Interviewer: What chemical problem does this site pose?

Designer: The target, glutathione peroxidase from Varanus komodoensis, presents acidic side chains, exposed loop backbone and aromatic rings close together. A nanobody has to accommodate all three. The structures and outcomes here are computed predictions about the interface, not measurements.

Interviewer: The target sequence is: MMRVVQKEDDFYSFKVVNIRGKLVSLDKYRGSVSLVVNVASECGYTDSHYKALQKLQRELGPYHFNVLAFPCNQFDQQEPNTNKEIETFARKTYQVTFPMFSKVAVKGTGAHPAFKYLTGENTVGTSAIQLRCN

The starting nanobody is: QVQLVESGGGLVQAGGSLRLSCAASGFKGKPGIMYWYRQAPGKEREWVAAINLDVDYTRYADSVKGRFTISRDNAKNTVYLQMNSLKPEDTAVYYCNVKQRGPYGGSEKYWGQGTQVTVSA

Predicted structure:
Amino acid sequence: MMRVVQKEDDFYSFKVVNIRGKLVSLDKYRGSVSLVVNVASECGYTDSHYKALQKLQRELGPYHFNVLAFPCNQFDQQEPNTNKEIETFARKTYQVTFPMFSKVAVKGTGAHPAFKYLTGENTVGTSAIQLRCN
Amino acid sequence: QVQLVESGGGLVQAGGSLRLSCAASGFKGKPGIMYWYRQAPGKEREWVAAINLDVDYTRYADSVKGRFTISRDNAKNTVYLQMNSLKPEDTAVYYCNVKQRGPYGGSEKYWGQGTQVTVSA
């Protein structure tokens, strides 16, 4: 039996569901700097957070940079909306152009495994930094 | 420093209307979201409606959609809850609540003292 050599997983090794419900690979962002953000429609910083993120995407996007937005309801239940409502709010109110993903758990037993590699881990020249709303 | 004062509660017959107000003062930073909650006797406090203070964003509990409207007057730093087609099950103490950025990071929540709404059959 041939043994496949496994490389170390990192954040970019995973597939995630985008906000429109399609499975996509994070590998396409490898080699760029990623700002991974847990966004919320009802956090105390929603307005300033979305405005700052869209400004960063506009100004830094040409330089191998992406905002990767993952809505999350695990921080004081600040994102109760459906994925469709979240996308509509972000696009209409803030003219978001950065990639958005389906609402995700990022802590606890149900956490998406990709998020294990963002907290306290710096093992593979990682270019992803996690921020959350609050 | 932050104060939230609800008003406009009272006794009303089923099918009637009331308008609640929440006057807010003492904010050091930019407030983000204001809420209405309610608590009926012997029950847990439940969320009713939400409004963003900066952009066009509102959200309603299913039990009040189409009957209640949350709105704001930024000049008066006041949020309103227009309650139409009231039902006896709407009887509760109504509270306003604010989330804003705390001085040490994170979100801080502030509550008013509440206003009683009683809907008679």

With each chain numbered sequentially, what does L53M+V55A+R101Y do to the binder?

Designer: In CDR2, L53 has no steady contact, while V55 rests against target F89 and T93. In CDR3, R101 packs and hydrogen-bonds with target Y45. The mutant shows a large predicted loss. No reliable pose emerges, so the cause is unclear.

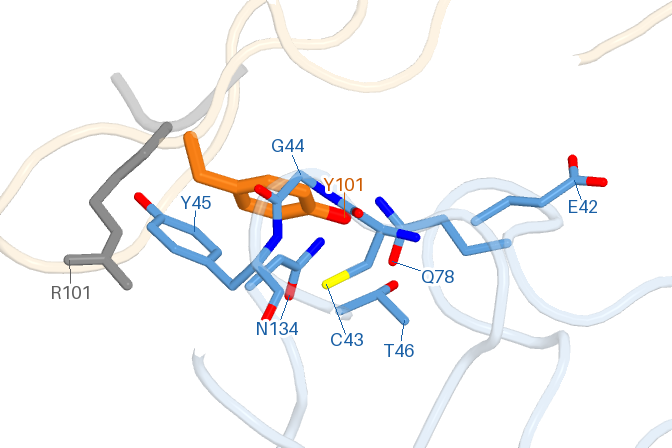
R101Y overlaid on the earlier pose near target G44 and Y45, with the old side chain gray, the new orange and the target blue. These views use one predicted model apiece and draw its polar contacts as dashes; the text counts only contacts that most of the models share.

Interviewer: And D56P+R101Y+S107K?

Designer: Besides R101's hold on target Y45, S107 grazes target N134, and D56 has no regular partner. The ranking is essentially unchanged, so the starting design remains the current lead. Y101 lies along target C43, G44 and Y45 and hydrogen-bonds to Q78, while K107 pairs with target D76. These contacts may only compensate for the lost Y45 hydrogen bond.

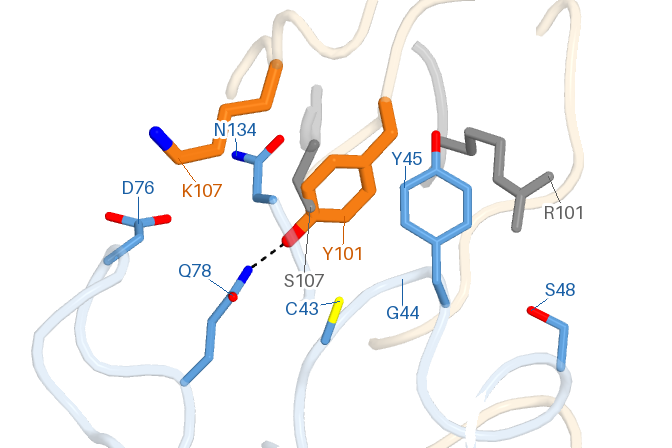
R101Y and S107K near target Y45, D76 and Q78.

Interviewer: What about G32F+D54R?

Designer: G32, in CDR1, just brushes target G44, and D54 sits against target D47, acid beside acid. The pair is predicted to improve binding and becomes the current lead. F32 covers target E42, C43 and G44, while R54 has no steady contact and binder V55 leaves target T93. Added packing and relief of charge repulsion could both contribute.

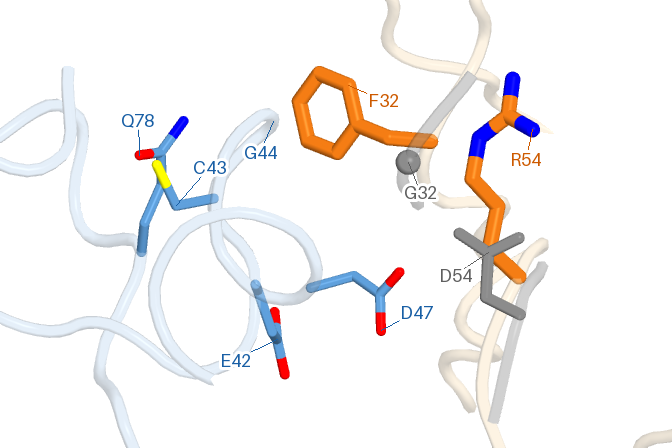
G32F and D54R near target E42, C43, G44 and D47.

Interviewer: How does R101L+K109R compare?

Designer: R101 now lies on target G44 and Y45, and K109 forms a salt bridge with target D76. This mutant ranks lower. Leucine keeps the packing, but R109 loses the bridge, suggesting that positive charge needs the right geometry too.

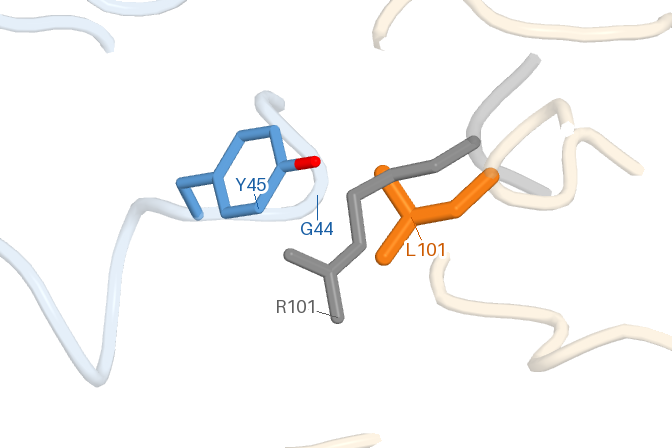
R101L beside target G44 and Y45.

Interviewer: What happens with A50F+G106S?

Designer: A50 is in marginal contact with target E42, as G106 is with target N134. Predicted affinity falls sharply, and no dependable pose results. A phenylalanine might crowd E42, though the serine could also matter.

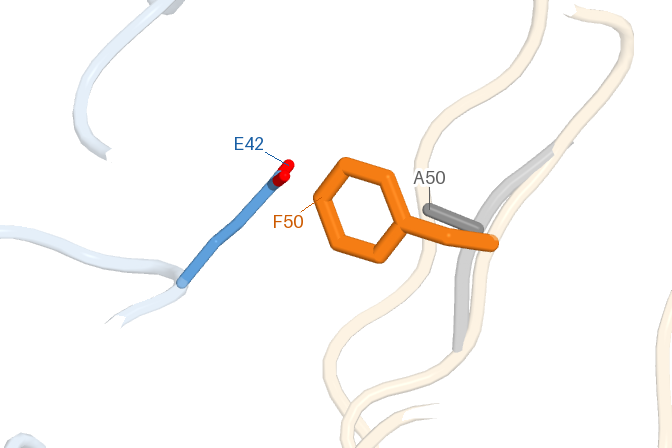
A50F overlaid on the earlier pose beside target E42.

Interviewer: And I33M+D56P?

Designer: I33 packs against target E42, and D56 skims target F89 and T93. The mutant outperforms the current lead in silico and replaces it. M33 stays on E42, P56 skims F89, and binder N52 gains a hydrogen bond to the backbone of target S41. Flexible methionine may fit better, or proline may steady CDR2.

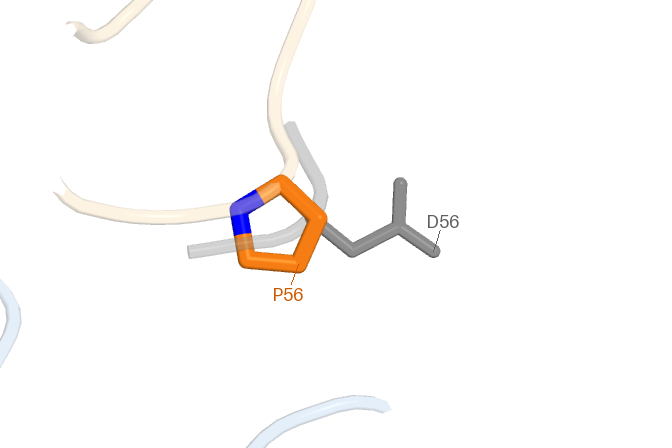
D56P, with no target residue near enough to draw.

Interviewer: What does V55Y+K99T do?

Designer: V55 now leans on target D47, while K99 binds target D76 through a salt bridge and a backbone hydrogen bond. The predicted loss is large. Y55 reaches target S41, T46, D47 and F89, but T99 disengages and binder N52 loses its S41 bond. The extra packing apparently cannot replace those polar anchors.

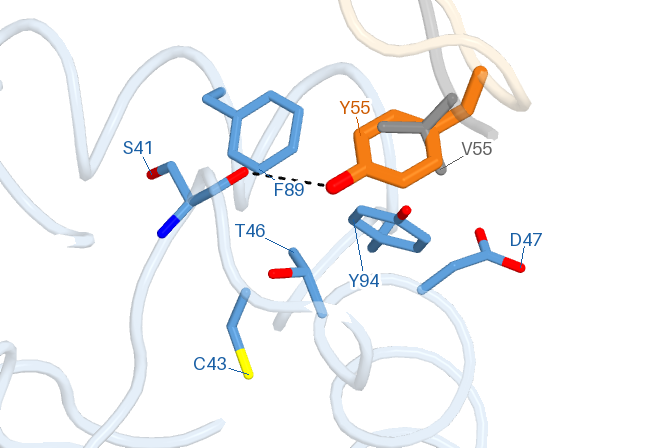
V55Y among target S41, T46, D47 and F89.

Interviewer: How about Y57V+R101F?

Designer: Y57 packs against target S41, E42 and F89 and hydrogen-bonds to E42 and N81. R101 bonds to target Y45. The mutant ranks far lower, with no trustworthy pose. Neither new side chain can form hydrogen bonds, a plausible cause.

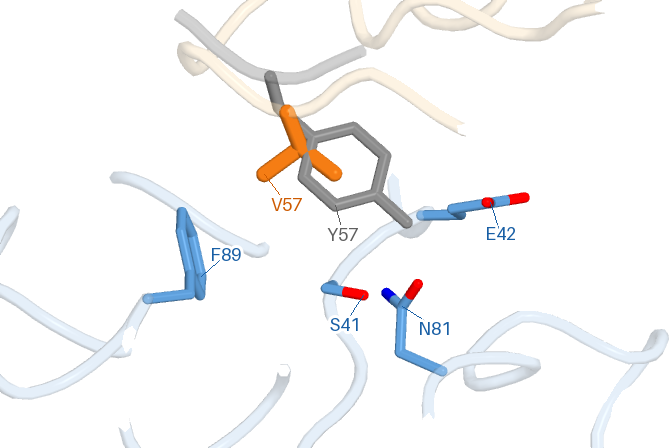
Y57V near target S41, E42, N81 and F89.

Interviewer: And M33Y+R54Q?

Designer: M33 rests on target E42, and R54 lightly touches target G44. Together these mutations are predicted to impair binding severely. The pose is uncertain, so contacts cannot separate added bulk from lost charge.

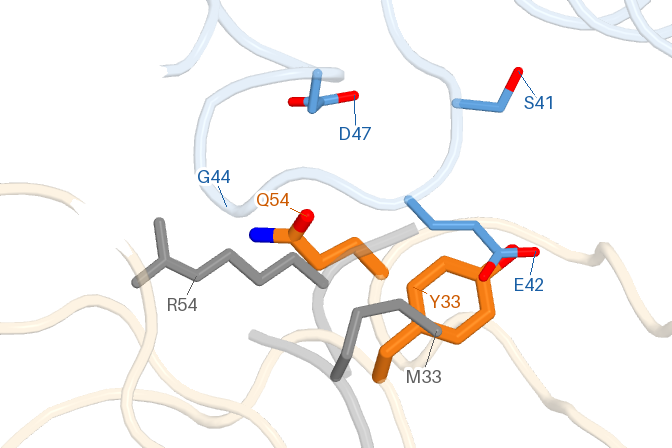
M33Y and R54Q near target E42, G44 and D47.

Interviewer: What comes of A50G+R54N+R101Y?

Designer: A50 and R54 graze target E42 and G44 respectively, and R101 holds target Y45. Predicted affinity falls. G50 loses touch and N54 brushes target G44 and D47, although Y101 and binder N52 gain hydrogen bonds to the target backbone. Removing two positive charges near an acidic surface may outweigh those bonds.

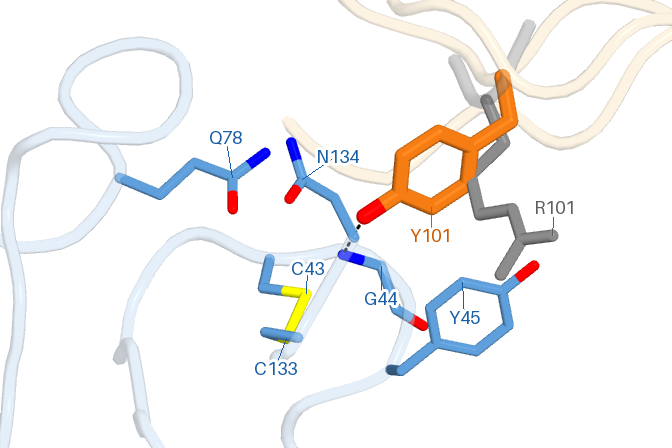
R101Y near target G44, Y45 and Q78.

Interviewer: What about F32Y+Y57N?

Designer: F32 covers target E42 through G44, and Y57 spans target S41, E42, N81 and F89. The mutant underperforms by a wide margin in silico. Y32 keeps the same packing, but N57 retains only F89, and binder R101 shifts its hydrogen bond from target Y45 to G44. Losing Y57's network is the likeliest cause.

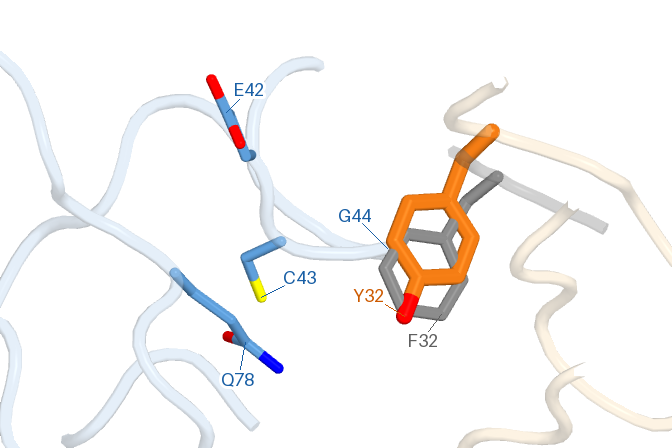
F32Y beside target E42, C43 and G44.

Interviewer: And M33W+P56D+K109R?

Designer: M33 contacts target E42, P56 skims target F89, and K109 pairs with target D76. The result is a large predicted loss. W33 reaches target S41 and C43, but the pose shifts: binder F32 leaves E42 and C43, and binder N52 releases S41. D56 and R109 lack steady partners. The bulky indole may displace its neighbors, compounding the lost salt bridge.

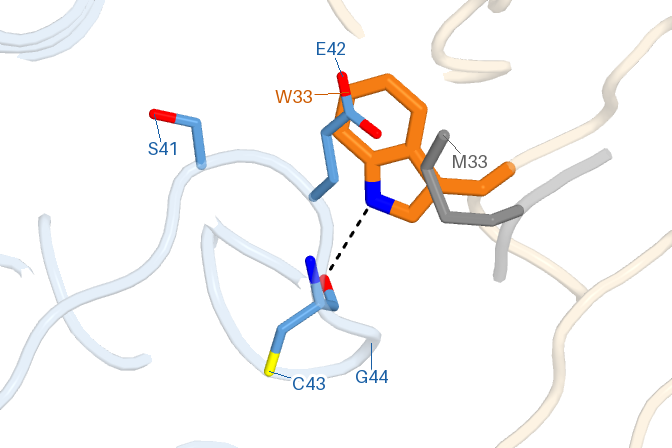
M33W near target S41, E42 and C43.

Interviewer: How does K28T+V55A+S107K fare?

Designer: K28 has no steady contact, V55 leans on target D47, and S107 hydrogen-bonds to target D76. A large predicted gain makes this the current lead. T28 stays unengaged, A55 fits against target T46 and D47, and K107 hydrogen-bonds to target Q78 and N134. Binder N52 adds a bond to target C43's backbone, and R54 settles onto target G44.

Alanine may let CDR2 sit closer while lysine reaches farther. Both appear earlier in mutants without a gain, so context probably matters.

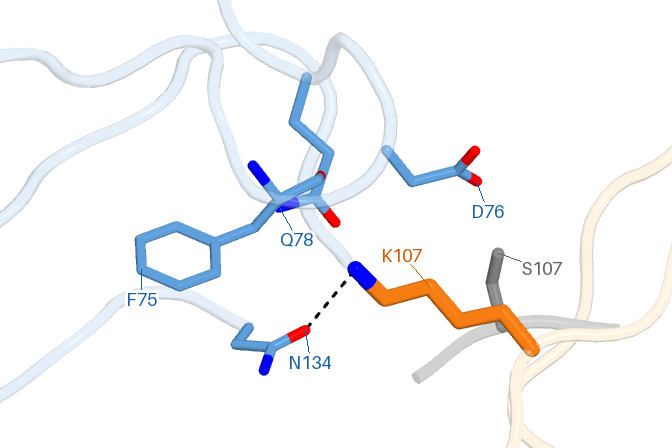
S107K near target D76, Q78 and N134.

Interviewer: What does F32L+A55L do?

Designer: F32 lies over target C43 and G44, and A55 against target T46 and D47. The mutant ranks far lower and yields no credible pose. Leucine may cover too little at 32, take too much room at 55, or both.

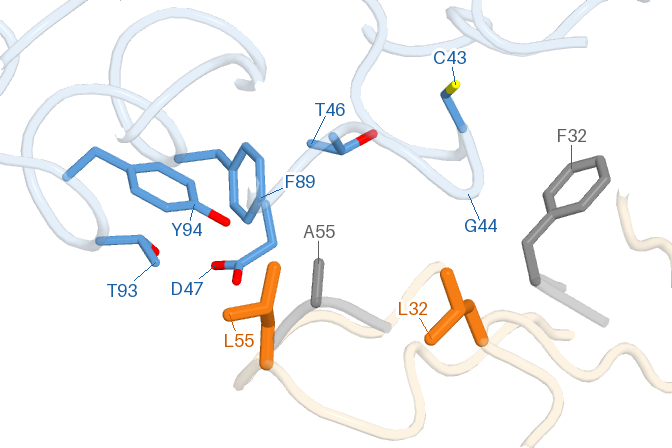
F32L and A55L near target C43, G44, T46 and D47.

Interviewer: And R54Y+P56D+R59Q?

Designer: R54 now hydrogen-bonds to target G44's backbone, and P56 packs on target T93. R59 forms a salt bridge with target E42 and touches P80. Predicted affinity drops steeply, and the pose is unresolved. Removing two arginines and adding an acid probably suits this acidic site poorly.

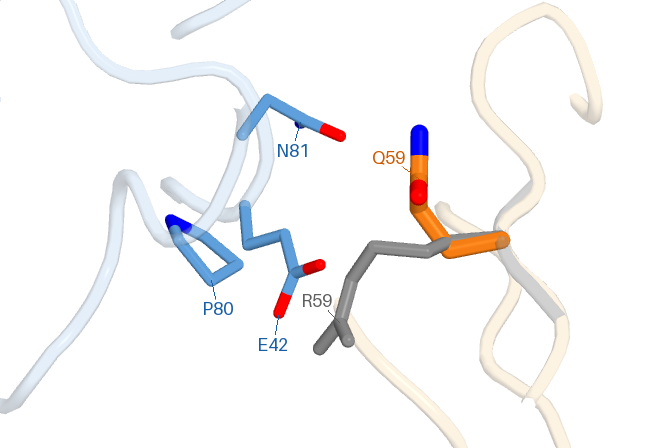
R59Q overlaid on the earlier pose near target E42, P80 and N81.

Interviewer: What about P56D+R101G?

Designer: P56 rests on target T93, while R101 packs against target Y45 and bonds to N134's backbone. The mutant underperforms heavily in silico. G101 loses contact, D56 only grazes target F89 and T93, and the pose moves, breaking binder N52's backbone bonds and R54's packing. Both mutations add flexibility and reduce net positive charge, which may loosen the fit.

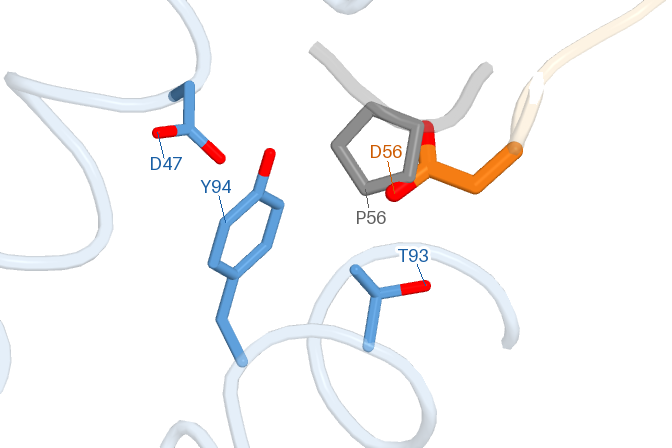
P56D near target D47, T93 and Y94.

Interviewer: Which design is best overall?

Designer: The one carrying K28T+G32F+I33M+D54R+V55A+D56P+S107K. It ranks far higher than the start, with a confidently predicted interface.

Its sequence is: QVQLVESGGGLVQAGGSLRLSCAASGFTGKPFMMYWYRQAPGKEREWVAAINLRAPYTRYADSVKGRFTISRDNAKNTVYLQMNSLKPEDTAVYYCNVKQRGPYGGKEKYWGQGTQVTVSA

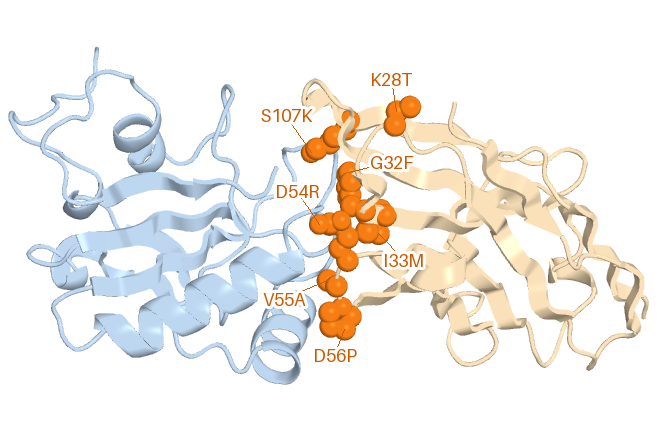
The final complex, target pale blue and binder pale orange, with changed side chains as orange spheres.

Interviewer: What does this target want from a binder?

Designer: The predictions favor surrounding target E42 with binder M33 for packing, Y35 and Y57 for hydrogen bonds, and R59 for a salt bridge. Target D76 is well matched by lysines at binder positions 99 and 109. The target's S41 to G44 backbone suits a flat ring at binder position 32 and hydrogen bonds from N52 and R54. Compact A55 and P56 meet target T46, D47 and T93, while long, basic R101 and K107 reach target Y45, Q78 and N134.

They disfavor acids at binder positions 54 and 56, bulky rings at 33, 50 and 55, shortening Y57, and giving up the salt bridges. Since every mutant combines mutations, each preference remains an inference.